A histidine partway along one strand of the target had two of the starting nanobody's side chains resting against it. That target was a gamma-butyrobetaine hydroxylase-like N-terminal domain-containing protein from Pseudomonadota. All structures and outcomes here were computed, with nothing measured by experiment.

The target sequence: MSALPRAVTVHGASRLLRIEWDDDTESSLPHALLRARCRCAFCTKAARAGAPPQDCSEVALTEAHVMAGTGLNLVFSDGHRRGIYPWAYLRELGAPREAGEVVS

The starting nanobody: DVQLVESGGGLVQAGGSLRLSCAASGFTSDDYVMYWGRQAPGKGREWVSGIDSGIGLPAYASSVKGRFTISRDNAKNTLYLQMNNLKPEDTALYYCAKDDDYYYGDDDYWGQGTQVTVSS

In silico complex, binder last:
Amino acid sequence: MSALPRAVTVHGASRLLRIEWDDDTESSLPHALLRARCRCAFCTKAARAGAPPQDCSEVALTEAHVMAGTGLNLVFSDGHRRGIYPWAYLRELGAPREAGEVVS
Amino acid sequence: DVQLVESGGGLVQAGGSLRLSCAASGFTSDDYVMYWGRQAPGKGREWVSGIDSGIGLPAYASSVKGRFTISRDNAKNTLYLQMNNLKPEDTALYYCAKDDDYYYGDDDYWGQGTQVTVSS
Repeated sequence: MSALPRAVTVHGASRLLRIEWDDDTESSLPHALLRARCRCAFCTKAARAGAPPQDCSEVALTEAHVMAGTGLNLVFSDGHRRGIYPWAYLRELGAPREAGEVVS
Repeated sequence: DVQLVESGGGLVQAGGSLRLSCAASGFTSDDYVMYWGRQAPGKGREWVSGIDSGIGLPAYASSVKGRFTISRDNAKNTLYLQMNNLKPEDTALYYCAKDDDYYYGDDDYWGQGTQVTVSS
């Protein structure tokens, strides 16, 4: 059903996480979006308490740890490192496009 | 006693290649993440590339993708970084690291590093 990841690239300058999928598509996910959509227990609890993450526009993704059967653990410049993003969730957050499609 | 020992650094001309090795010992964990980082003088540490212990799916910083290849040999508990088409901006102390645990791992384990110097 869901395509599997083939490669992961962290783009620091453009603030994008790129995932190439084995169906020849790719996702490009803004770092700020990823930070804002963290579903770890702490972020979920904070959101339920009316204290969602602050302005994430200046947050950068600094590390991407592959958990092959699960997804990615993402580490951000604000020190947040507990979020696990299943592969299906990553595809949901960033609609895949044909690999090699260029947008200037 | 987790130990990570890097080797393979040196002086190389721009366009050249080096292969870094990281011998790991002191743990027998089945599931772990190992990665390469680097630190240039006067700059913060930069994550370069990582790989999981399972299917070996690689992740790269865009600055090195297409030039660097991460791999591992689980039987030898060794992590590798093949660096091709080296540029002066790749000059840094290269270290390998092991992610402790994605729960409350406070600190990654990391080695002393191996110096890579790329002359123009």

Numbering runs sequentially along each chain and follows no antibody scheme. The histidine was the target's H65, and its partners were V33 and Y35 in the binder's first binding loop, CDR1. The binder's CDR2 lay against target residues including V66 and A68, while CDR3 reached M67, R81 and I84. The framework also took part, pairing its backbone with the target strand carrying V8 and V10. Each trial made swaps in the parent sequence, meaning the best design so far, and was judged against it.

Trial 1 made the change D99S+Y102G in CDR3, and the predicted outcome for binding was an improvement. Y102 had packed against the target's M67 and I84, whereas glycine only grazed that patch, and S99 gave up the aspartate's faint contacts with the target's H65 and N73. Lost contacts hardly explain a gain, though a more flexible, less charged loop may have settled more easily. Both swaps entered the parent sequence.

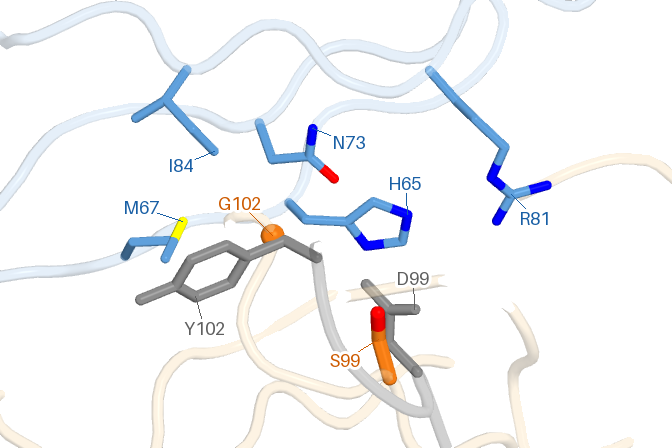
Y102G and D99S near the target's H65, M67, N73, R81 and I84, with old side chains gray, new ones orange and target residues blue. Dashes in these pictures mark polar contacts in a single prediction; the text counts only contacts that most of the models share.

Carrying I55V+G102M in trial 2, the binder was predicted to be greatly impaired. V55 in CDR2 lost a light touch on the target's A68, while M102 settled against the target's M67 and N73. Extra packing did not guarantee a better design, and the parent sequence stayed.

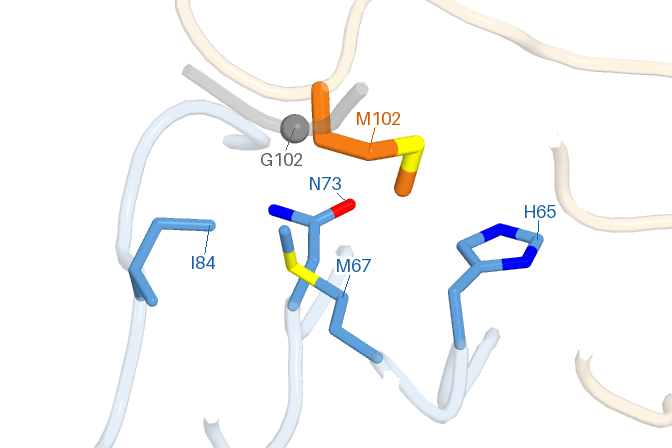
G102M beside the target's H65, M67, N73 and I84.

Trial 3 tested I55P+G102E, and computed binding went sharply downward. Both original residues had only skimmed the target, yet the variant could not be placed reliably. Proline may have distorted CDR2, or glutamate may have been a poor neighbor for the target's greasy M67 and I84.

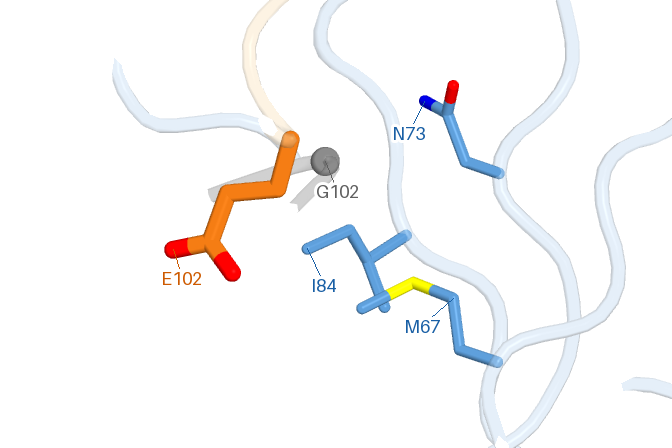
G102E with the target's M67, N73 and I84.

With D52V+P58M in trial 4, the modelled binder gripped the target far worse. In CDR2, D52 had rested on the target's V66 and A68, and P58 had brushed its A7 and V8. No dependable pose emerged to show what replaced those contacts.

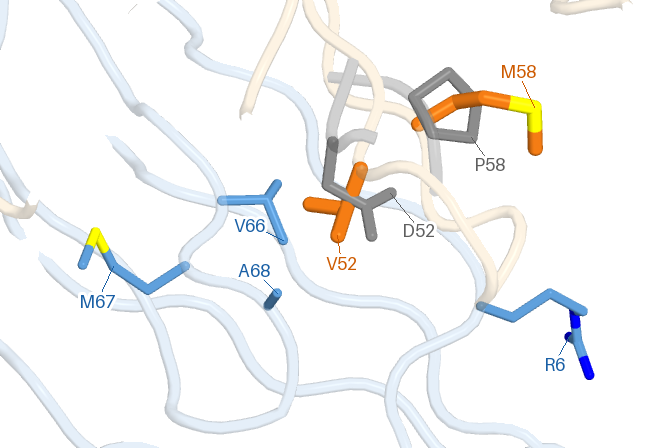
D52V and P58M near the target's R6, V66, M67 and A68.

The predicted effect of Y35S+I55L in trial 5 was strongly unfavorable. S35 no longer reached the target's H65, while L55 remained at the fringe of the interface. The binder's V33 also came off H65, and its D108 lost a salt bridge to the target's R81, suggesting that the ring at 35 supported more than its own contact.

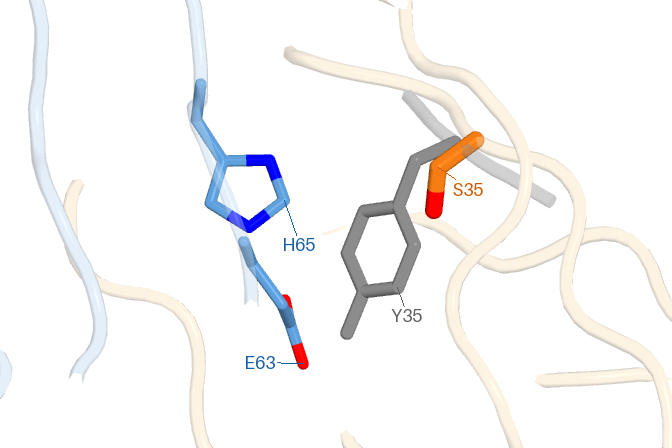
Y35S beside the target's E63 and H65.

Trial 6 introduced Y35L+L57R, and expected affinity fell far below that of the parent sequence. Y35 had leaned on the target's H65, and L57 on its P5, R6, V66 and W87. The variant had no trustworthy pose, but losing a ring and putting a charge on a largely nonpolar patch were both plausible costs.

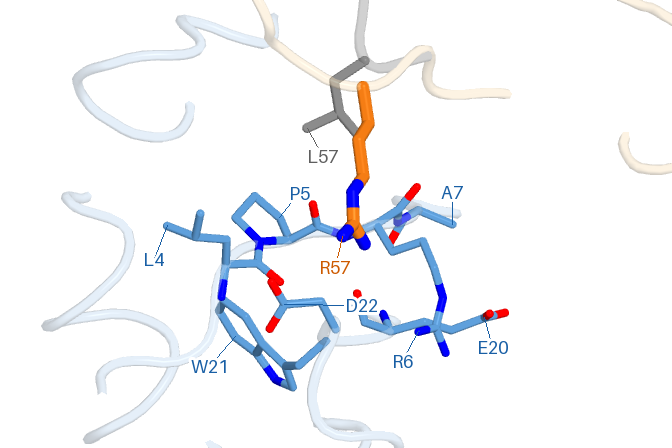
L57R, with the variant laid onto the earlier design's pose, near target residues including P5, R6, E20 and D22.

Trial 7 made the change D52Y+G102R, and the result was a steep decline in predicted binding. The new contacts could not be established. Both swaps added bulk, so crowding is one possible reason, either at the target's V66 and A68 or around its M67.

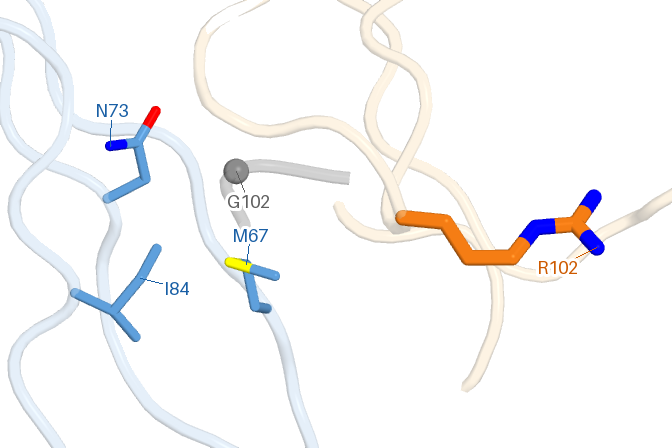
G102R, with the variant laid onto the earlier design's pose, beside the target's M67, N73 and I84.

Carrying Y35F+G102Y in trial 8, the binder was impaired in computed binding. F35 kept a ring against the target's H65, and the restored Y102 returned to the target's M67 and I84. The contacts looked reasonable, leaving it unclear whether the missing hydroxyl or the loss of glycine mattered more.

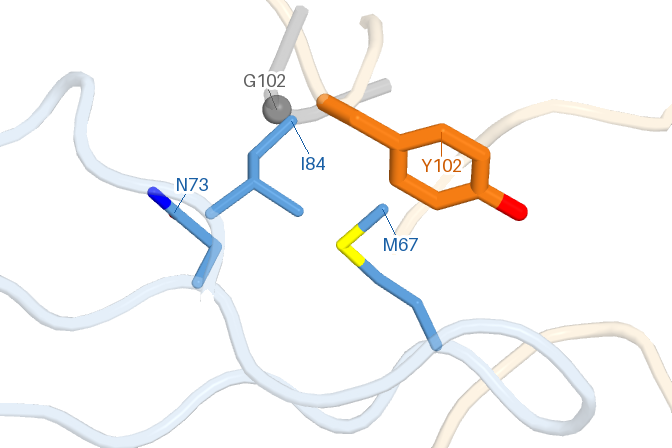
G102Y next to the target's M67, N73 and I84.

Trial 9 tested D100P+G102Y, and predicted binding showed no clear movement either way. Position 100 made no lasting contact before or after, and this time Y102 made none either. Proline may have reshaped CDR3 so that the tyrosine sat harmlessly aside. The parent sequence was kept.

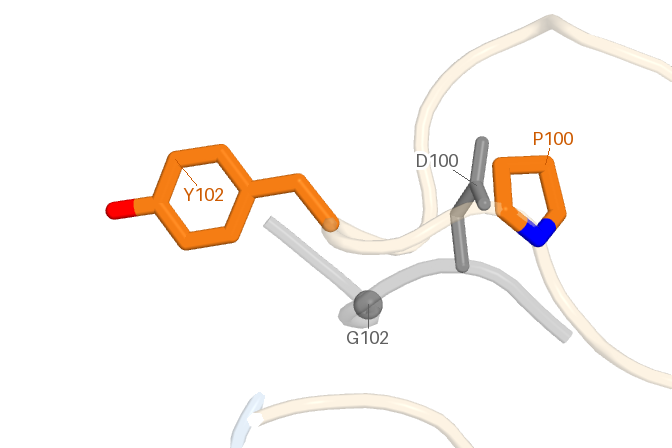
G102Y and D100P, with the old binder laid onto the new pose and no target residue close enough to draw.

With D52E+I55V in trial 10, the binder was expected to hold the target far less well. E52 met the target's V66 and A68 just as aspartate had, and V55 again slipped away from A68. Such small contact changes do not explain so large a drop, though glutamate's extra length may have strained the loop.

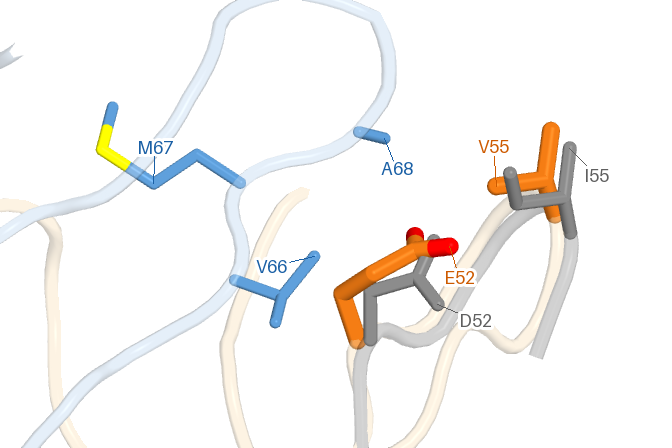
D52E and I55V beside the target's V66, M67 and A68.

In trial 11, G54Y+G102Y had an unfavorable effect on modelled binding. Y54 gained a contact with the target's A68, and Y102 lay against its M67 and I84. Glycine allows backbone shapes that other residues resist, so the added packing may have come at the expense of loop geometry.

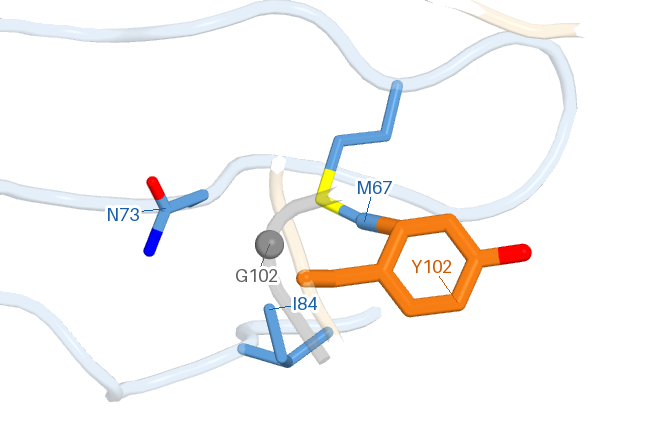
G102Y with the target's M67, N73 and I84.

Trial 12 introduced D52M+A59I, and predicted affinity decreased greatly. The binder's small A59 had sat on the target's V8, right beside the backbone pairing, and D52 on the target's V66 and A68. Larger side chains might have pushed the chains apart, but there was no reliable structure to check.

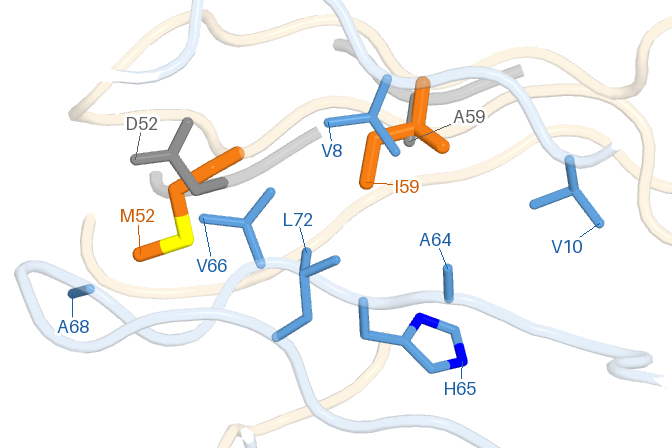
A59I and D52M among target residues including V8, V10, V66 and A68.

Trial 13 made the change I55Y+Y103W, and computed binding declined. Y55 made fuller contact with the target's A68, but W103 traded the tyrosine's packing on the target's I84 for glancing contacts with N73 and R82. That loss may have outweighed both the gain at A68 and the separation of the binder's D108 from the target's like-charged E63.

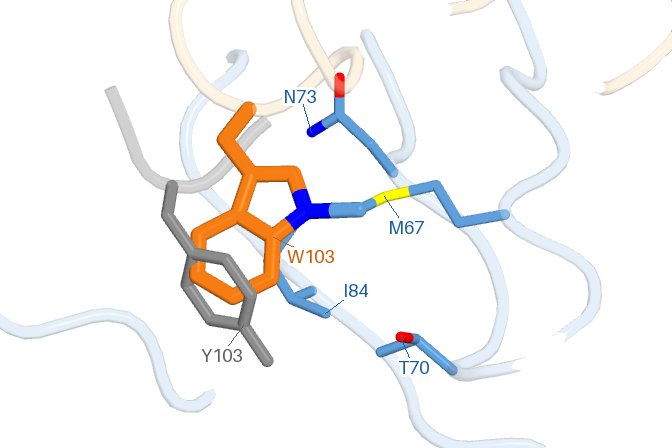
Y103W near the target's M67, T70, N73 and I84.

Carrying V33T+D52S in trial 14, the binder improved in predicted binding. Threonine is shaped like valine but has a hydroxyl, and T33 stayed against the target's H65 while adding a hydrogen bond to the backbone of its V66. S52 kept the contacts with the target's V66 and A68 without bringing a charge to those nonpolar residues. Elsewhere, the binder's S99 now packed against and hydrogen bonded to H65, and its Y103 reached the target's M67. Either swap could have driven the gain, and both joined the parent sequence.

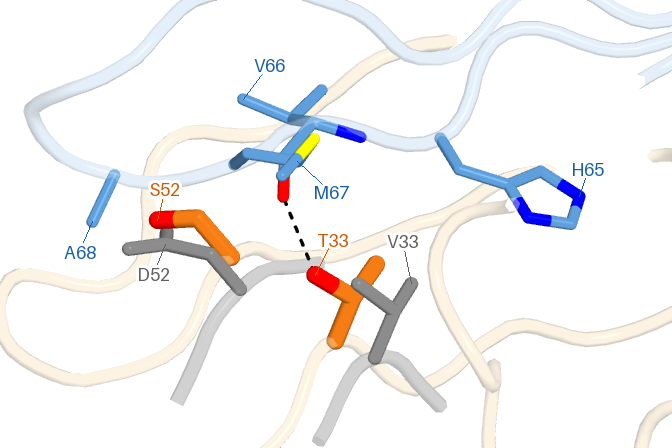
V33T and D52S beside the target's H65, V66, M67 and A68.

Trial 15 tested S52T+L57V, and expected binding moved steeply downward. S52 and L57 had both touched the target's V66, and the variant found no convincing placement. Both new side chains branch close to the backbone, which CDR2 may have struggled to accommodate together.

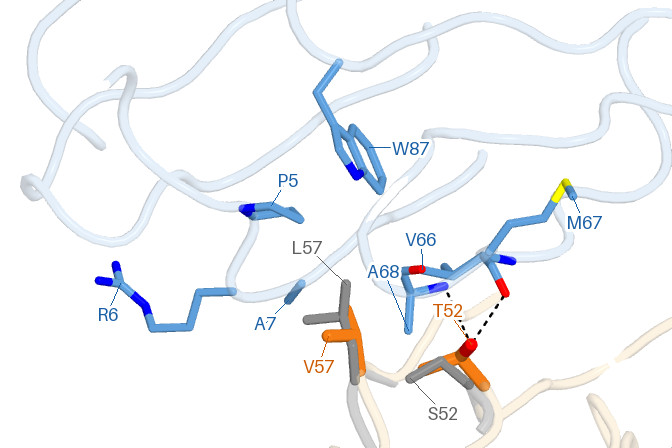
L57V and S52T near target residues including P5, R6, V66, A68 and W87.

With L57T+D108E in trial 16, the modelled binder gripped the target better. T57 kept the target's P5, R6 and V66 but let go of W87. E108 lost the salt bridge to the target's R81 but also escaped the nearby negative charge of its E63, and the backbone of the binder's G102 gained a hydrogen bond to the target's R82. Reduced repulsion may have helped, though neither swap was tested alone. Since a branched residue was tolerated at 57, S52T became the likelier culprit in trial 15. L57T and D108E were both kept.

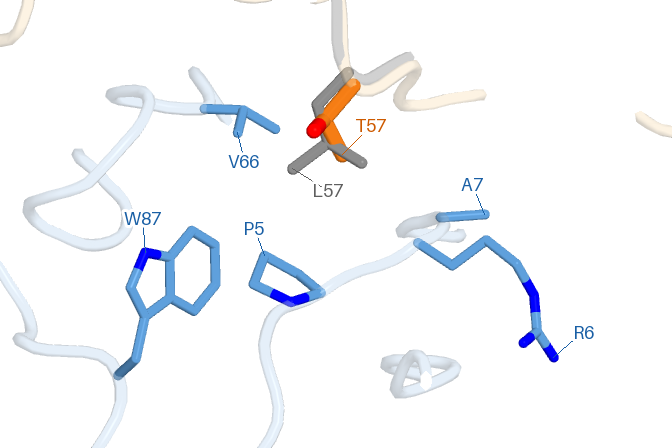
L57T with the target's P5, R6, A7, V66 and W87.

That design was the best overall. It carried V33T+D52S+L57T+D99S+Y102G+D108E, had a confidently modelled interface, and was predicted to bind far better than the start.

Its sequence: DVQLVESGGGLVQAGGSLRLSCAASGFTSDDYTMYWGRQAPGKGREWVSGISSGIGTPAYASSVKGRFTISRDNAKNTLYLQMNNLKPEDTALYYCAKSDDGYYGDDEYWGQGTQVTVSS

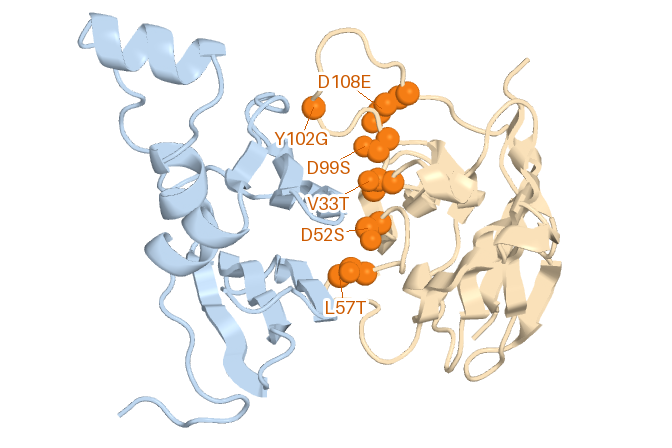
The whole final complex, with the target pale blue, the binder pale orange and side chains that differ from the start as orange spheres.

The predictions favor a binder that pairs with one target strand and surrounds H65 on another. In the final model, the binder's P58, Y60 and S62 made backbone hydrogen bonds along the target's V8 and V10, its K65 formed a salt bridge with the target's E20, and its W47 covered the target's V10, E63 and A64. The framework residues among these were never varied. Around the histidine, the favored binder residues were an aromatic ring at 35 and small hydroxyl side chains at 33 and 99.

In CDR2, the predictions favor compact residues: serine at 52, threonine at 57 and alanine at 59. In CDR3 they favor glycine at 102, whose backbone bonded to the target's N73 and R82, and tyrosine at 103 against the target's M67 and I84. The binder's acidic D100 ended up paired with the target's R81 and R82, with E108 clear of its E63. Because every swap came with a partner, the cautions are tentative, but the predictions argue against long, bulky or branched side chains at binder position 52, removing the ring at 35, replacing I55, and enlarging a loop glycine simply to add contact.